Student: The target is adenosylmethionine decarboxylase from an unclassified Candidatus Gracilibacteria, possibly just one domain of it: MKGTHIISDLKEINFKNLKLDEKALKDFLSEIISKNGLTELGNYYHTFGKNNEITAVVALAESHISIHTWPEFSYVSLDIFVCNLKNDNSQKAKNIFYEILKFFGCKKYDYKELKRII

The starting binder is this nanobody: QVQLVETGGGLVQAGGSLRLSCAASGRTSSIFIMAWFRQAPGTEREFVALIFGNGVTDYADSVKGRFVISRDNDKNMAYLQMNSLKSEDTAIYYCGAEFLRNGTTQDLYTGIDYWGQGTQVTVSS

Predicted structure:
């Protein structure tokens, strides 16, 4: 197994209660990346228009995390990819997913875990 | 095929404490959430507490500050420490486990895949 890729649609997110901005998301992602022993190499955050839609891509030494928020649809798209070349990081990817569910107050989601193989 | 066995129920005086245990066996490595629910006679089963594999928790409002859920992943155990017990806490307590499943919409509070048999907690005044 070369890597673990988690793809998820987070549904019915209450953005009004969350009061999310770019700084809050950036601080959260940086914290959980460090907490789970992953190395952040760089990031890009962009906030769109009056709907406060946020696009976030975080480059990791172990691959990447991306989050795209859609407040108008109460929806978040989520990609977590970790490399397993030296160590099995699949549990780290799952732990990050759990933290993201809690951060968004998400109670309804779908989930797909893909294995990347050499 | 996971089996869940609850222990630690019993009779306790109001204001007292009780600790429930849930032992999981079988294919436990994939358990995403362990949870406690309870059911009093004539009511629907209600959510009490849940814990993710990484220790993140959530609680029903009625038990916040009184109950603490914990988990030992190495032993495949979940625990519910119940403090300041009230007569309203009298119920059968069920341990539940939820798996992450590919390609299906899931709901954290209604997506329990496996249930234990339950353990009775009775709080007397």
């Amino acid at each position: 197994m070369k890597g673990t890729h988690i793809i998820s649609d987070l549904k019915e997110i209450n953005f009004k209660n969350l009061k999310l901005d770019e700084k809050a998301l950036k601080d959260f992602l940086s914290e959980i990346i460090s907490k789970n022993g992953l190395t952040e190499l760089g990031n890009y955050y962009h906030t769109f228009g009056k709907n406060n839609e946020i696009t976030a891509v975080v480059a990791l030494a172990e691959s990447h995390i991306s989050i795209h928020t859609w407040p108008e649809f109460s929806y978040v798209s989520l990609d977590i990819f970790v490399c397993n070349l030296k160590n099995d990081n699949s549990q780290k990817a799952k732990n990050i997913f759990y933290e993201i569910l809690k951060f968004f107050g998400c109670k309804k989601y779908d989930y797909k875990e893909l294995k990347r193989i050499i | 095929q996971v089996q869940l066995v609850e222990t630690g129920g019993g009779l306790v005086q109001a204001g007292g404490s009780l600790r429930l245990s849930c032992a999981a066996s079988g294919r436990t490595s994939s358990i995403f959430i362990m949870a406690w629910f309870r059911q009093a006679p004539g009511t629907e089963r209600e959510f009490v507490a849940l814990i993710f594999g990484n220790g993140v928790t959530d609680y029903a409002d009625s038990v916040k500050g009184r109950f603490v859920i914990s988990r030992d992943n190495d032993k495949n155990m979940a625990y519910l420490q119940m403090n300041s017990l009230k007569s309203e806490d009298t119920a059968i307590y069920y341990c539940g486990a939820e798996f992450l499943r590919n390609g299906t919409t899931q709901d954290l509070y209604t997506g329990i895949d496996y249930w234990g048999q339950g353990t009775q907690v009775t709080v007397s005044s």

Which part of the target matters here?

Tutor: The site includes helical residues between Gln91 and Lys102, loop residues Cys106 and Lys107, and a strand from Lys108 to Glu113. Numbering is sequential along each chain, not by an antibody scheme. Every structure and outcome here is computed rather than measured. The starting nanobody has no reliably predicted pose, and each trial is compared with the incumbent, the best design so far.

Student: What does the replacement T104G, in the binder's CDR3 loop, do?

Tutor: It scores about level with the start, which remains the incumbent. Glycine frees the backbone, but neither version is placed well enough to assign contacts.

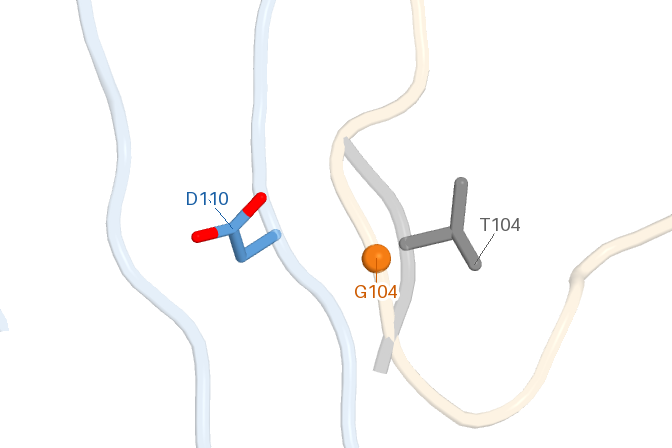
T104G near target Asp110, with the old side chain gray, the new residue orange and the target blue. Dashes in these pictures mark polar contacts in a single prediction; only those that persist from model to model count as bonds in the text.

Student: What about F32M in CDR1, F52R in CDR2 and Y109Q in CDR3?

Tutor: The calculation disfavors them. Three aromatic rings go at once, but with no dependable pose before or after, contacts cannot say which loss matters.

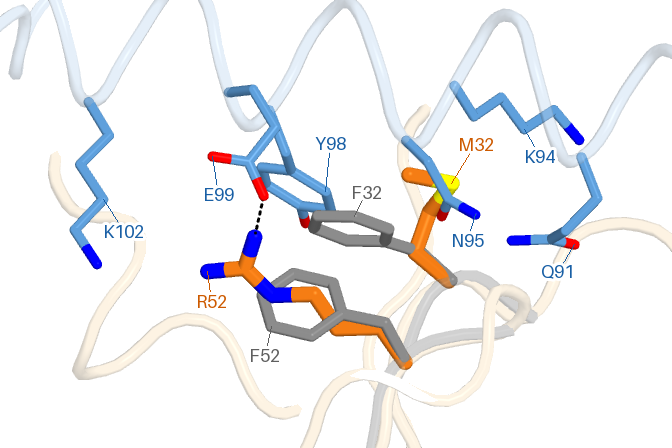
F32M and F52R, with target residues including Asn95, Tyr98 and Lys102.

Student: And F32L with L108W in CDR3?

Tutor: That pair scores below the incumbent. Both positions stay hydrophobic while changing size, and the binder's placement remains uncertain.

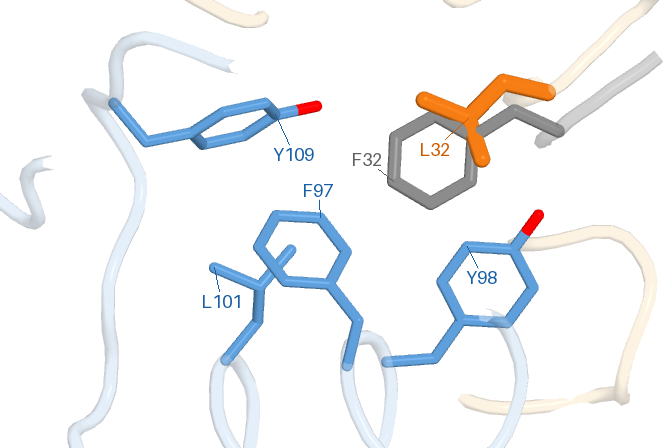
F32L with target Phe97, Tyr98, Leu101 and Tyr109.

Student: How does Y109W fare alone?

Tutor: It is predicted to diminish binding. Binder Tyr109 gives way to a larger ring system, but no trustworthy contacts explain the drop.

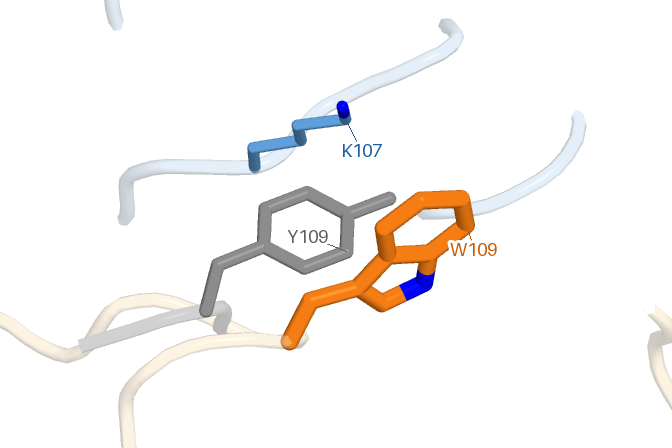
Y109W beside target Lys107.

Student: Suppose D58Q in CDR2 joins N102H and Q106W in CDR3?

Tutor: This trial is disfavored. It removes a negative charge and adds ring bulk, and the pose stays unresolved.

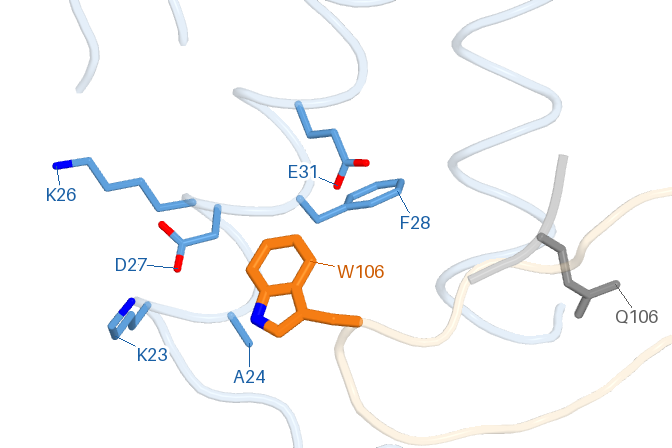
Q106W with target residues including Lys23, Asp27 and Phe28.

Student: What of F52Y, with L100I and R101W in CDR3?

Tutor: They score below the start. The binder gains a hydroxyl, shifts a side-chain branch and trades a positive charge for an indole, with no credible pose to interpret.

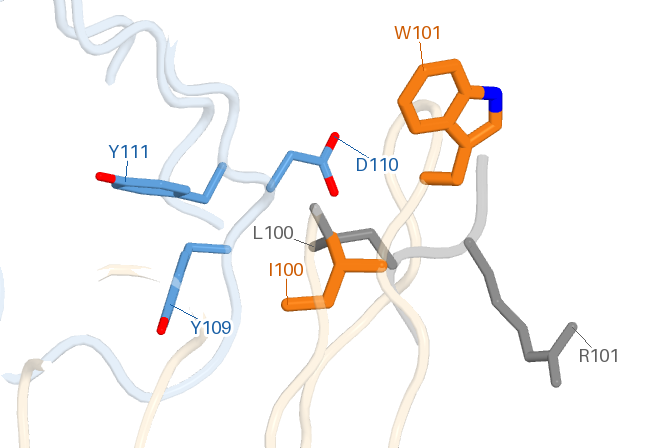
L100I and R101W with target Tyr109, Asp110 and Tyr111.

Student: And D58L, with T105D and D107S in CDR3?

Tutor: The calculation disfavors this set too. Two acidic groups go and another appears, but the placement is too uncertain to suggest a cause.

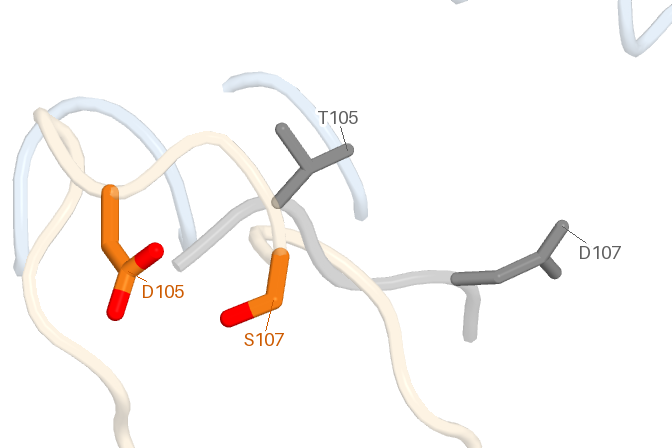
T105D and D107S, with no target residue near enough to draw.

Student: What happens with N54G in CDR2?

Tutor: Predicted binding is essentially unchanged, so the start stays. With or without that amide side chain, no convincing pose emerges.

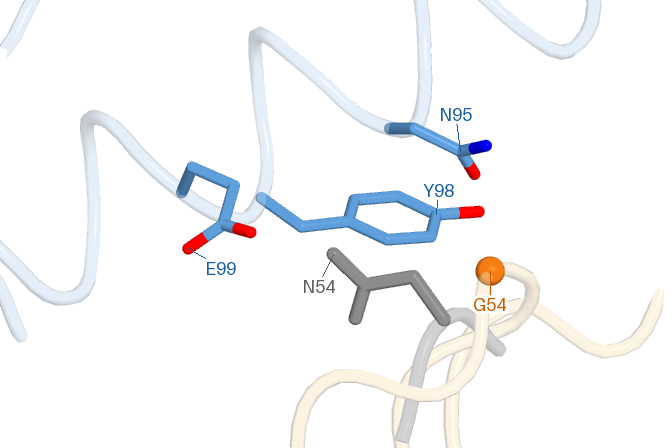
N54G with target Asn95, Tyr98 and Glu99.

Student: How about E98Q, T104G and Y109E, all in CDR3?

Tutor: They are favored by the calculation, and all three enter the new incumbent. A defined pose now appears. Binder Gln98 hydrogen-bonds to target Tyr109, while binder Gly104 only grazes target Tyr109, Asp110 and Tyr111. Binder Glu109 lies against target Lys107 and forms a salt bridge, which tyrosine cannot do. That charge pairing plausibly helps, but no replacement earns sole credit, and T104G alone makes little difference.

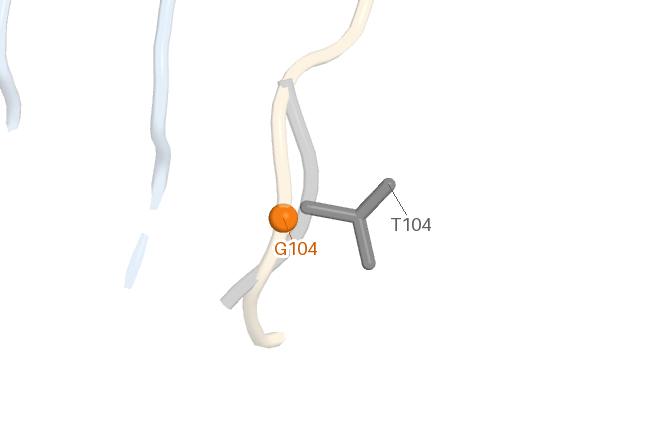
T104G, with no target residue within drawing range.

Student: What follows from I33V in CDR1 with Q106G?

Tutor: The pair is predicted to boost binding greatly, and both are carried forward. Binder position 33 has no consistent target contact as either residue. Binder Gln106 rests on target Tyr109 and shares a backbone hydrogen bond with it, and Gly106 keeps only the bond.

Elsewhere, binder Gly104 gains a backbone hydrogen bond with target Tyr111, and binder Val56 settles against target Glu99. Binder Thr105 gives up a hydrogen bond to target Lys11, packing against Lys108 and a backbone hydrogen bond to Asp110. Glycine may let CDR3 align better along the target strand, though its effect is not separated from that of I33V.

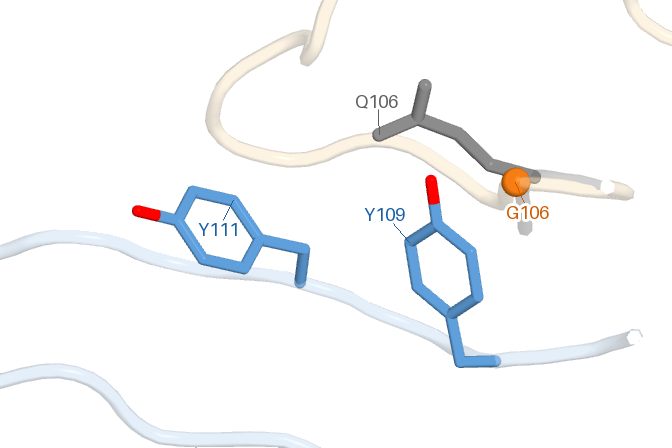
Q106G with target Tyr109 and Tyr111.

Student: What about F52V, T105D and G106P?

Tutor: They score far below the incumbent. Beforehand, binder Phe52 presses against target Tyr98 and Leu101, binder Thr105 hydrogen-bonds to target Asp110, and binder Gly106 pairs with the backbone of target Tyr109. Afterward, no reliable pose remains. Each replacement is a suspect: valine covers less surface, aspartate could repel Asp110, and proline restricts the backbone and lacks its amide hydrogen.

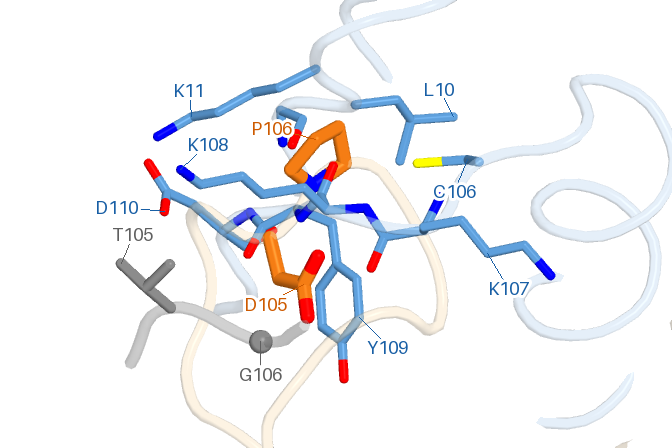
T105D and G106P with target residues including Lys108, Tyr109 and Asp110.

Student: And G53E alone, in CDR2?

Tutor: It scores above the incumbent and is kept. Binder Gly53 hardly reaches target Tyr98, whereas Glu53 packs against it and hydrogen-bonds to both target Gln91 and Tyr98. The gain belongs to this one replacement, probably because glutamate has the length to lie along the ring and a carboxylate to accept hydrogen bonds.

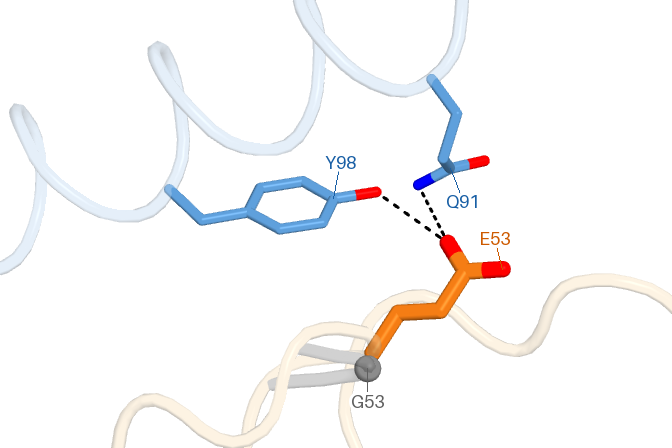
G53E with target Gln91 and Tyr98.

Student: How do G104F and T105P fare together?

Tutor: They are predicted to diminish binding, so the incumbent stands. The backbone hydrogen bond from binder Gly104 to target Tyr111 disappears, and Phe104 merely brushes the strand. Binder position 105 skims target Tyr109 and Asp110 either way. Binder Asp107 gains packing against target Lys108, but binder Val56 loses its contact with target Glu99. Disturbed strand pairing is a likely cost, and either replacement could cause it.

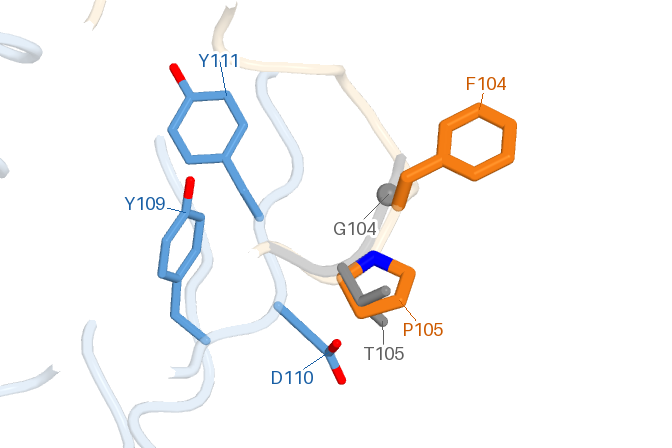
G104F and T105P with target Tyr109, Asp110 and Tyr111.

Student: What does F32H do?

Tutor: The calculation disfavors it, and it is dropped. Binder Phe32 nestles among target Tyr98, Leu101 and Tyr109. His32 still meets Tyr98, but loses Leu101 and swaps packing against Tyr109 for a hydrogen bond. Binder Leu100 also shifts from target Phe97 to Lys94 and Tyr98. This hydrophobic patch between helix and strand seems to suit phenylalanine better than a smaller, polar ring.

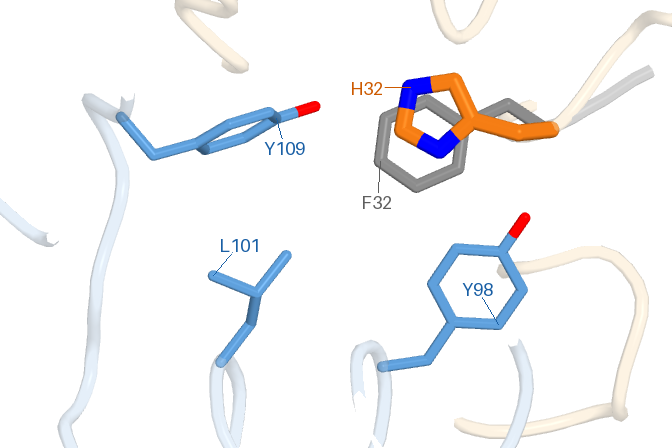
F32H with target Tyr98, Leu101 and Tyr109.

Student: And F32L, N54D and G106M?

Tutor: That combination is strongly disfavored and is not kept. In the incumbent, binder Phe32 occupies its hydrophobic patch, binder Asn54 lies against target Asn95 and Tyr98, and binder Gly106 bonds to the strand backbone. The variant cannot be placed with confidence. Losing the ring, adding a charge by the helix or enlarging position 106 could each contribute.

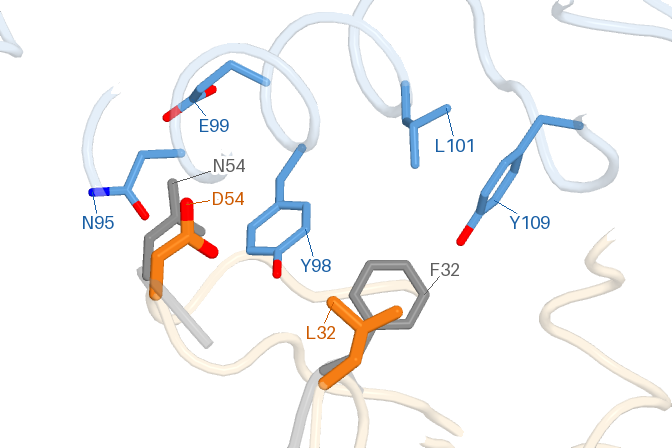
N54D and F32L with target Asn95, Tyr98, Glu99, Leu101 and Tyr109.

Student: Which design is best overall?

Tutor: The one carrying I33V, G53E, E98Q, T104G, Q106G and Y109E. It scores far above the start and has a confidently predicted interface. Its sequence is: QVQLVETGGGLVQAGGSLRLSCAASGRTSSIFVMAWFRQAPGTEREFVALIFENGVTDYADSVKGRFVISRDNDKNMAYLQMNSLKSEDTAIYYCGAQFLRNGGTGDLETGIDYWGQGTQVTVSS

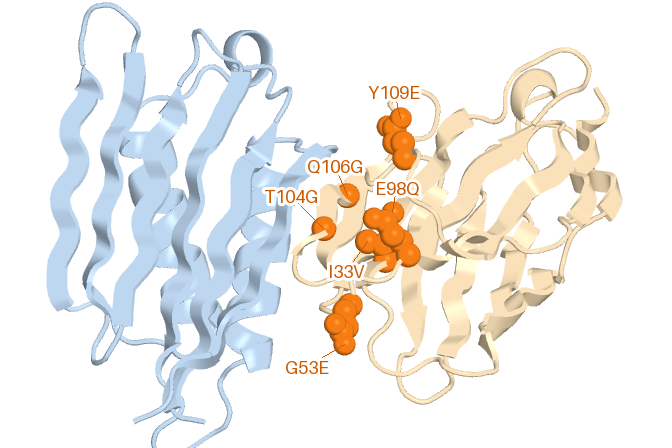
The whole final complex, with the target pale blue, the binder pale orange and side chains that differ from the start as orange spheres.

Student: So what does this target want from a binder?

Tutor: The predictions favor a hydrophobic center. Binder Phe32 and Phe52 put aromatic rings against target Tyr98 and Leu101, and binder Leu100 meets target Phe97, Tyr109 and Tyr111.

They also favor a CDR3 that pairs backbone to backbone with the target. Binder Gly103 and Gly104 bond to target Tyr111, Gly106 to target Tyr109, and Leu108 to target Lys107. Binder Asn102 adds a hydrogen bond to the backbone of target Glu113.

Around that center, acidic side chains suit the modelled site. Binder Glu53 reaches target Gln91 and Tyr98, binder Asp58 forms salt bridges with target Lys102 and Lys107, and binder Glu109 also pairs with Lys107. Binder Asn54 and Val56 add compact packing along the helix.

The calculation argues against histidine at binder position 32. More tentatively, since these replacements come in groups, it disfavors removing the rings at 32 and 52, or putting bulky residues or proline at 104 through 106.